# Tuning a nanobody's interface with NapD

NapD is a chaperone involved in the maturation of periplasmic nitrate reductase. The version targeted here comes from Alphaproteobacteria, and the sequence may represent a single domain. The binding site combines a strand with the face of a neighboring helix.

Target sequence: MPDPERAAAEPLGVISSLVVQARPERLAEIVDAIQARSDAEIAAMDPVGKLVVVLETASDRGLADATDALAALPGVLSVALVYHHSEPRAEGQAGLSPDWRAPR

Starting nanobody (VHH): QVQLQESGGGLVQPGGSLRLSCAASGRTDSTYFMGWFRQAPGKGREFVASILWSSGFTDYTDSVKGRFTISRDNAKNTMYLQMNNLKPEDTATYYCARGELWRRHLTEEDVDHWGQGTQVTVSS

Folding the sequences together gives this model.
């Protein structure tokens, strides 16, 4: 469990999208495990066991650790990194909201 | 093949509660999520809540979190929306919805089948 007073030093570091392939009959447990993580959000799912998971971790090492944890869940067949963006500091999202893609 | 039948709408005072039901008939391997959208007069249909049929995963629009609870009863092939602490801005026609592919921030373009709607009116 994260200690609330220990969270103060973390900048936004690494935002990643993973494709998780899972056995469909195990999806309920896998979804619960992902939802229990504070660093993960499920962005999409389909009925054949494909999930898109967005991770927000402090570092590339954190990403690797989270990826390994997801790959170890019973019923997960593979985890593949499909998008990776490192943000050294969140200083107003330079270049993220020109007129072409506003929402956020 | 899939038909969706809503029920449970009505007139309620602010702070009150209603429980909507959506009975689904027919079944396909392509039904992955069900959910509720609502439409106020003069506006488009907006997402309220969704549930993934196999996993039970739920998602809610921010304005209803903590007040609305979506659930399902697999034996009855029925989805529910428990609405508590209702506010005048919840007044709308509520539609049952289903689709094959779920994503966060659902819109009406993500929905493959709609019910006919049930009216919820919150008024003193």
């Amino acid at each position: 469990m994260p200690d609330p007073e220990r969270a103060a030093a973390e900048p936004l570091g690494v935002i990643s999208s993973l494709v998780v392939q899972a056995r469909p009959e195990r999806l309920a447990e896998i979804v619960d495990a992902i939802q229990a993580r504070s660093d993960a959000e499920i962005a999409a799912m389909d009925p054949v066991g494909k999930l898109v998971v967005v991770l927000e971790t402090a570092s590339d090492r954190g990403l690797a650790d989270a990826t390994d944890a997801l790959a170890a869940l019973p019923g997960v067949l593979s985890v593949a990194l499909v998008y990776h963006h490192s943000e050294p500091r969140a200083e107003g999202q330079a270049g993220l909201s020109p007129d072409w893609r506003a929402p956020r | 093949q899939v038909q969706l039948q809503e029920s449970g709408g009505g007139l309620v005072q602010p702070g009150g509660s209603l429980r909507l039901s959506c009975a689904a008939s027919g079944r396909t391997d392509s039904t992955y999520f069900m959910g509720w959208f609502r439409q106020a007069p003069g506006k488009g249909r907006e997402f309220v809540a969704s549930i993934l049929w196999s996993s039970g995963f739920t998602d809610y629009t921010d304005s209803v979190k903590g007040r609305f609870t979506i659930s399902r009863d697999n034996a009855k092939n029925t989805m529910y929306l428990q609405m508590n602490n209702l506010k005048p801005e919840d007044t709308a026609t509520y539609y049952c919805a289903r689709g094959e592919l779920w994503r966060r921030h659902l819109t009406e373009e993500d929905v493959d089948h709609w019910g006919q709607g049930t009216q919820v009116t919150v008024s003193s």

Residues are numbered sequentially along each chain, without an antibody numbering scheme. All structures and effects described here are predictions from a structural model, and none has been verified by experiment.

On the target, the helix presents L27, A28, V31, D32 and Q35, while the strand runs from E41 to D46 and leads into a loop at P47. In the starting complex, the binder's CDR3 lies along the strand, its CDR2 meets the helix and M45, and its CDR1 reaches D46 and P47.

Each variant is built on the parent sequence, meaning the best design so far, and compared with it. Substitutions are always in the binder.

## The strand's end and the helix face

If Y32R is tested, it should come out behind the parent sequence. The binder's Y32 rests against target D46 and P47 and hydrogen-bonds to the D46 backbone. Arginine might seem a natural partner for an aspartate, but the variant has no reliable pose. A flexible, charged chain may be a poor replacement for a ring lying against proline.

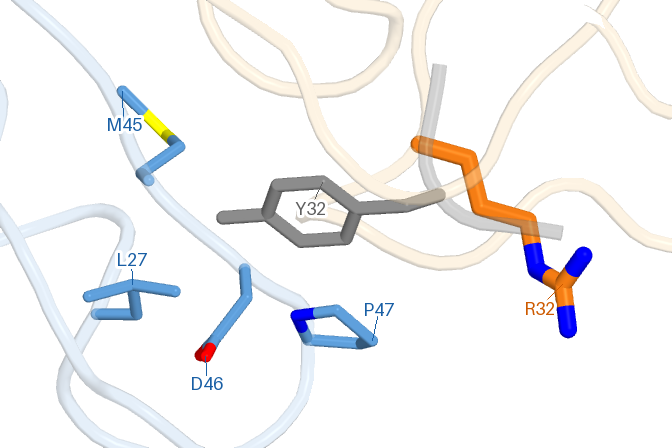
Y32R near target M45, D46 and P47, with the old side chain in gray, the new one in orange and target residues in blue. The close-ups each come from a single predicted structure, whose polar contacts are dashed; some don't hold up in repeat predictions, and the text doesn't count them.

Under Y32R/R103Y, predicted affinity moves downward. Besides changing Y32 as before, this variant places a ring at binder R103, which packs against target A44. Again the model cannot settle on a complex. Since Y32R is unfavorable alone, the pair says little about tyrosine at 103.

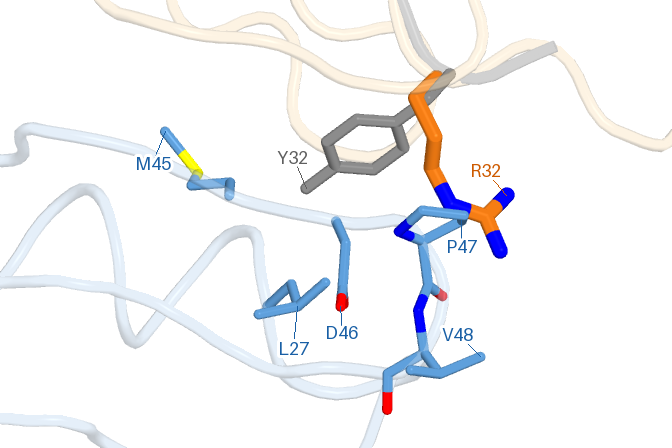
Y32R from the double variant, laid onto the earlier pose near target M45, D46, P47 and V48.

Predicted affinity after S55W is reduced. The binder's small S55, in CDR2, sits against A28 of the target helix. Tryptophan offers much more nonpolar surface, yet leaves the binder's placement uncertain, perhaps because the indole is too bulky for so close an approach.

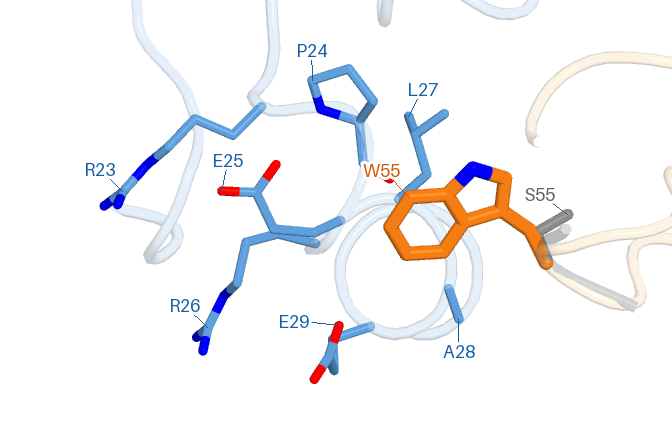
S55W laid onto the earlier pose, beside target residues R23 through E29.

The modelled interaction of Y32F/S55F loses strength against the parent sequence. The binder gives up the hydroxyl that can bond to the target's D46 backbone and gains a ring beside A28. No dependable pose emerges, and either substitution could be responsible.

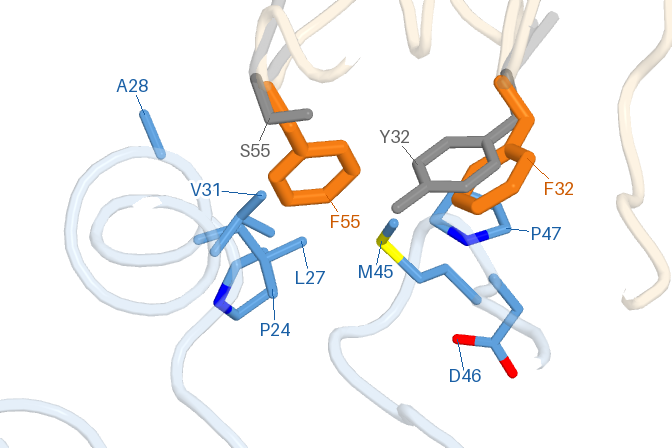
Y32F/S55F laid onto the earlier pose, with target L27, A28, V31, M45, D46 and P47.

The S55M variant's predicted grip is looser than before. Methionine is slimmer than an aromatic ring, but it too yields no convincing arrangement in place of serine's contact with target A28. Being nonpolar is apparently not enough here, and length may be a liability.

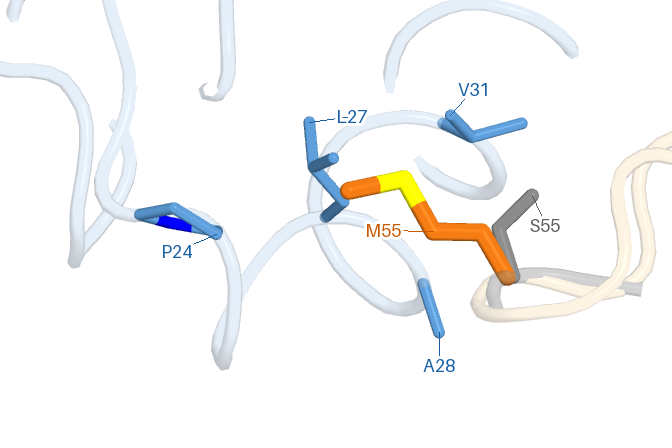
S55M laid onto the earlier pose, near target P24, L27, A28 and V31.

If Y32L is tested, it should come out about level with the parent sequence. Leucine loses the hydrogen bond to the target's D46 backbone, but keeps the packing on D46 and P47 and adds M45. The extra nonpolar contact may offset the lost bond. With no clear gain, Y32 stays.

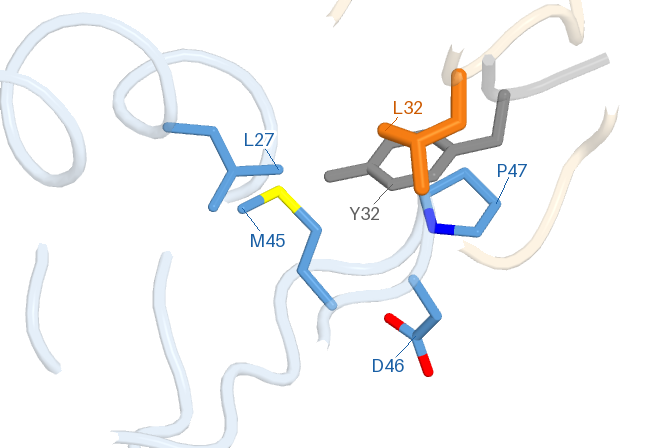
Y32L beside target L27, M45, D46 and P47.

Under S55I, predicted affinity moves upward. Where serine meets only target A28, isoleucine also reaches V31, a turn along the helix. Its compact, branched shape plausibly covers this nonpolar patch without the reach of methionine or tryptophan. S55I enters the parent sequence.

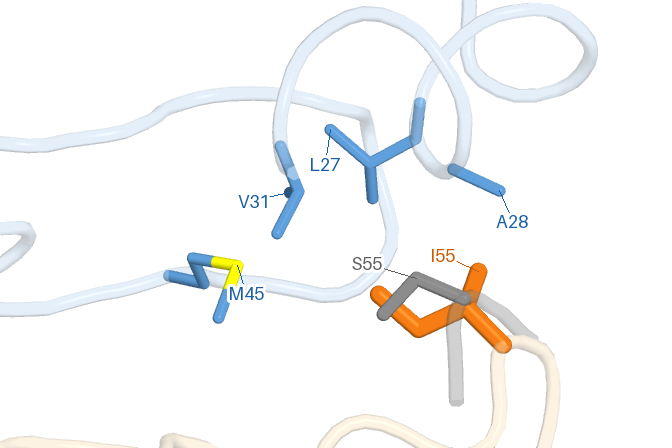
S55I with target L27, A28, V31 and M45.

## CDR3 along the strand

Predicted affinity after R104G is sharply reduced. The binder's R104 forms a salt bridge with target E41, packs on E41 and A43, hydrogen-bonds to the I42 backbone, and pairs its own backbone with that of A43. With glycine there is no trustworthy pose. Glycine can still make backbone bonds, so the likely costs are the missing side chain and a floppier loop.

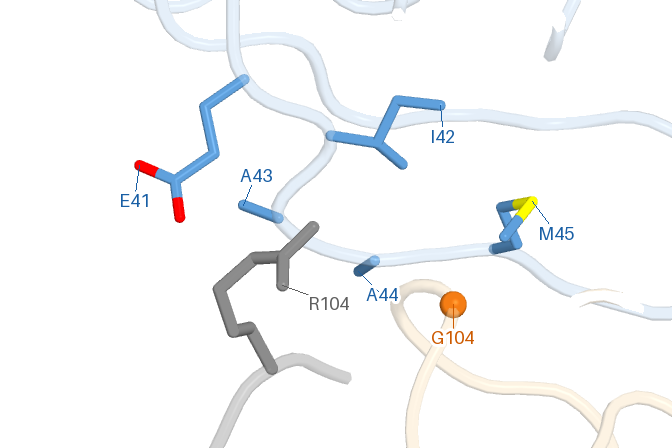
R104G laid onto the earlier pose, along target E41 through M45.

The modelled interaction of R104P loses a great deal of strength against the parent sequence, and the complex is again poorly defined. Proline restrains a loop where glycine loosens it, but it cannot form the salt bridge to target E41 either. It also lacks the amide hydrogen that backbone pairing with A43 may require.

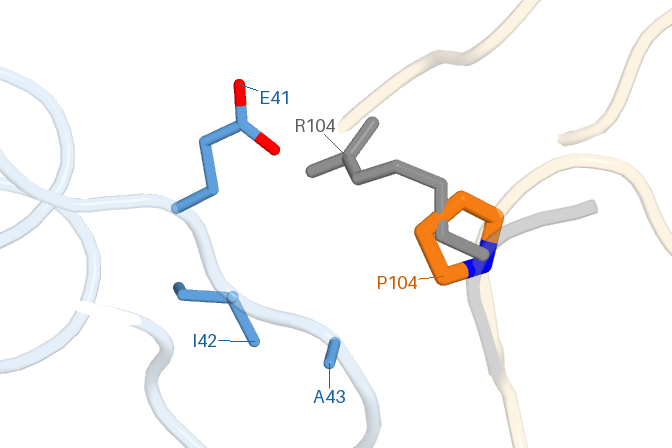
R104P beside target E41, I42 and A43.

The R103G/R104F variant's predicted grip is far looser than before. It removes the side chain that packs on target A44 and puts an uncharged ring in place of E41's partner, leaving no credible pose. The two effects cannot be separated, but all three variants lacking R104 fare badly, which suggests that its charge and hydrogen bonding matter.

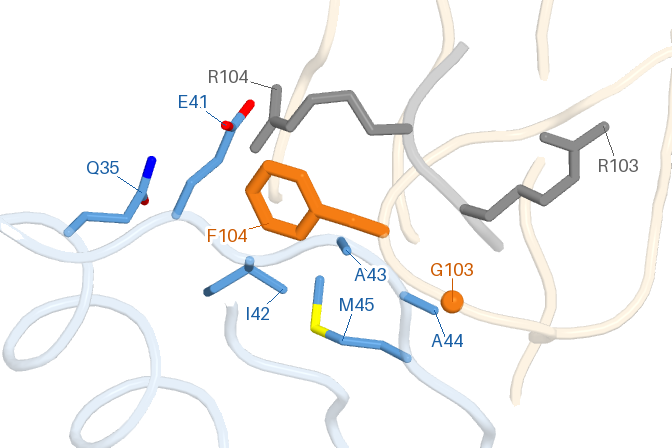
R103G/R104F laid onto the earlier pose, with target Q35 and E41 through M45.

## CDR2 and the helix

If I55M/F57Q is tested, it should come out far behind the parent sequence. The binder's I55 covers target A28 and V31, while F57 spans helix and strand by packing on V31, Q35 and M45. The variant cannot be placed with confidence. Polar glutamine probably suits that largely nonpolar surface poorly, but methionine at 55 is already unfavorable alone, so F57Q cannot take all the blame.

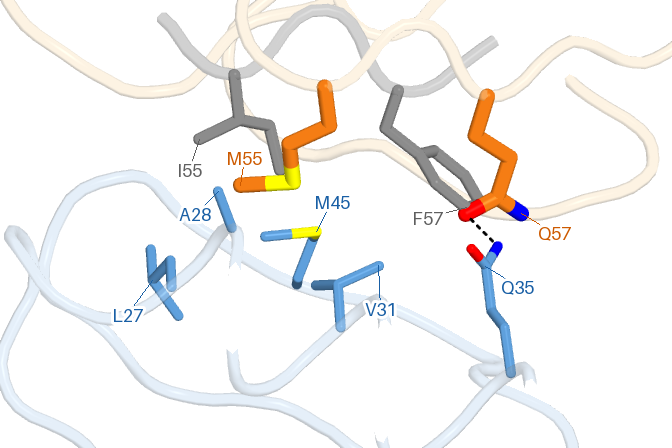
I55M/F57Q near target L27, A28, V31, Q35 and M45.

Under I55V, predicted affinity barely moves. Valine retains isoleucine's contacts with target A28 and V31 and also touches L27. Either short, branched side chain seems to fit, and the parent sequence keeps I55.

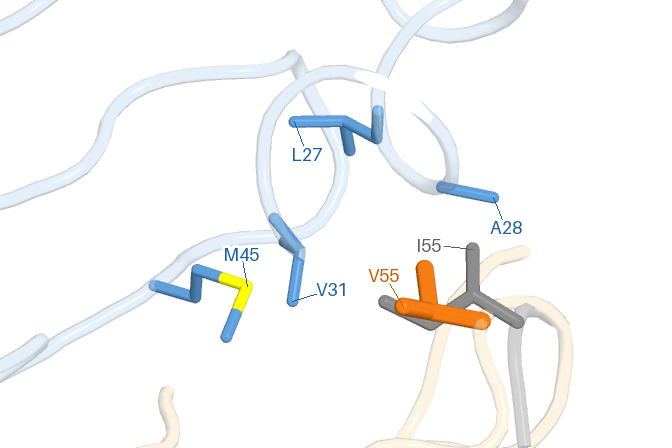
I55V with target L27, A28, V31 and M45.

Predicted affinity after G56S is improved. The binder's G56 has no lasting contact with the target, whereas serine just grazes D32 and Q35. A small hydroxyl suits this polar part of the helix, and serine may also steady the loop, though such light contact hardly settles the cause. G56S is carried forward.

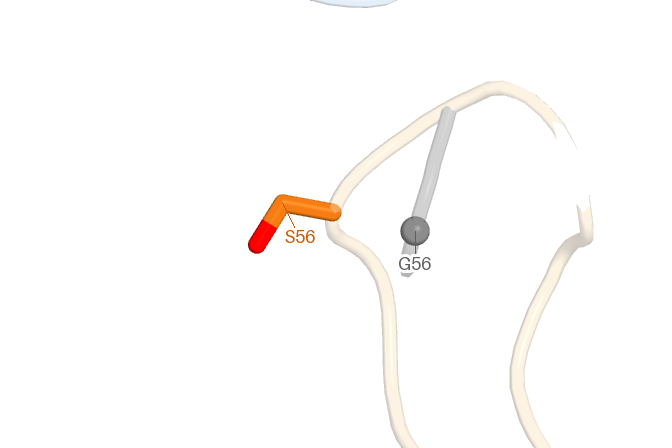
G56S, with no target residue close enough to be drawn.

## The rim of the interface

The modelled interaction of I55G/G99L gains strength over the parent sequence. Glycine gives up the packing on target L27, A28 and V31 that I55 makes in this parent, and position 99, in CDR3, has no steady target contact as either glycine or leucine.

The new contacts arise elsewhere: binder F33 now packs on target M45, D46 and P47, while binder L52 leaves M45. This suggests that the binder settles differently on the site, so a contact that helps in one arrangement can be dispensable in another. Neither substitution can be credited alone, and both enter the parent sequence.

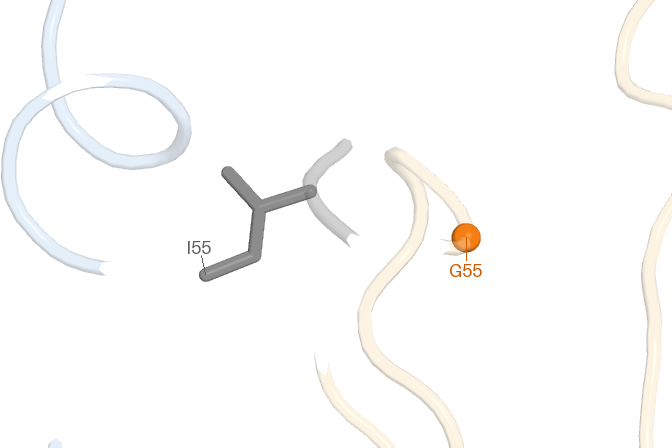
I55G with the old binder laid onto the new pose, and no target residue close enough to be drawn.

The E100R variant's predicted grip is tighter than before. Both glutamate and arginine at this CDR3 position only brush target P47, so direct contacts do not explain the gain. Reversing the charge may help near a site that carries acidic residues such as D46. E100R is kept.

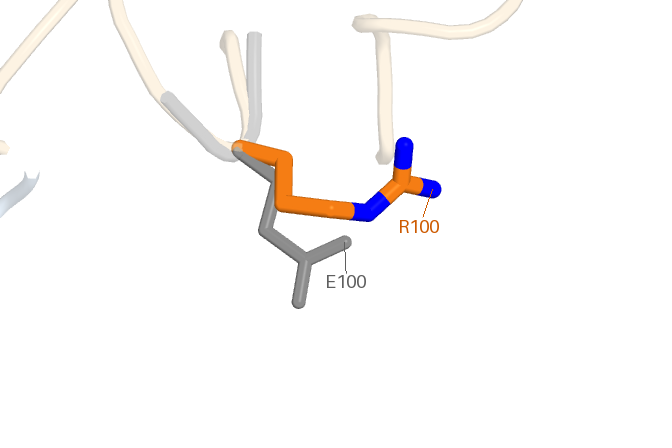
E100R, with no target residue close enough to be drawn.

If S56D/F57G is tested, it should come out far behind the parent sequence. In this parent, binder S56 hydrogen-bonds to target D32, and F57 packs on V31, Q35 and M45. Neither replacement holds a steady contact. Aspartate may be repelled by D32, and glycine leaves the ring's space empty, but the share of each in the loss is unknown.

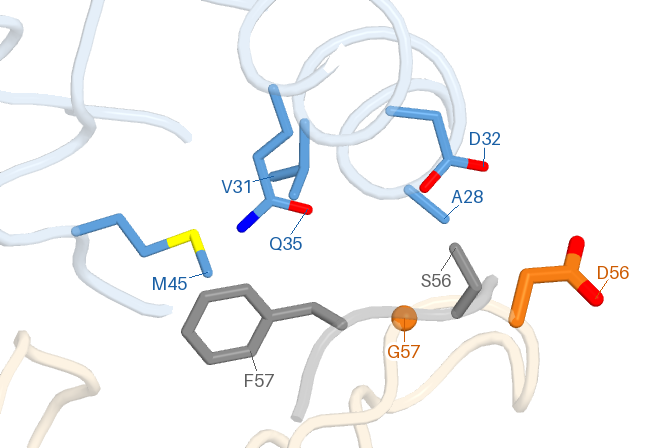
S56D/F57G near target A28, V31, D32, Q35 and M45.

## What NapD asks of a binder

The best design carries S55G, G56S, G99L and E100R relative to the start. It is predicted to bind far better than the starting nanobody, with a confidently modelled interface.

Final sequence: QVQLQESGGGLVQPGGSLRLSCAASGRTDSTYFMGWFRQAPGKGREFVASILWSGSFTDYTDSVKGRFTISRDNAKNTMYLQMNNLKPEDTATYYCARLRLWRRHLTEEDVDHWGQGTQVTVSS

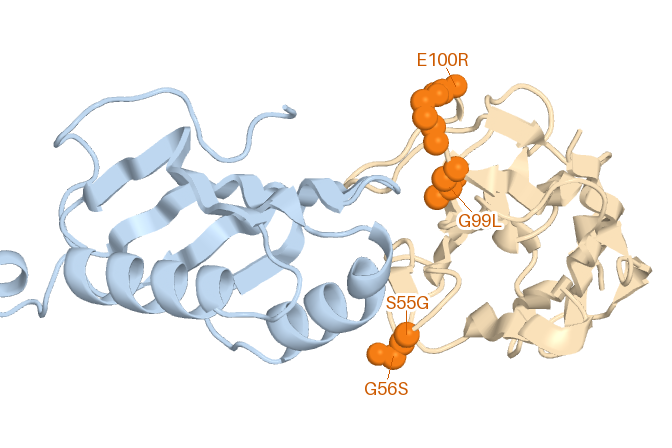
The whole final complex, with the target in pale blue, the binder in pale orange and side chains that differ from the start as orange spheres.

Along the target strand, the predictions favor a CDR3 that combines backbone pairing with well-matched side chains. Binder W102 covers target I42 through M45 and pairs with the M45 backbone, although it is never varied. R104 pairs with A43 and supplies a positive charge for E41. Beside them, binder R103 packs on A44 and L101 on D46.

Around target M45, the models favor aromatic cover, with binder F57 reaching across to V31 and Q35, and F33 extending over D46 and P47. On the helix, binder L52 provides a nonpolar partner for A28 and V31, and the small hydroxyl of S56 bonds to D32. At the rim, arginine is preferred to glutamate at binder position 100.

Binder position 55 does best with a compact residue: isoleucine or valine against the helix, or glycine in combination with L99. The predictions argue against long or bulky side chains there, against arginine at binder position 32, and most strongly against variants that give up R104 or F57, though F57 is only ever replaced together with a neighbor.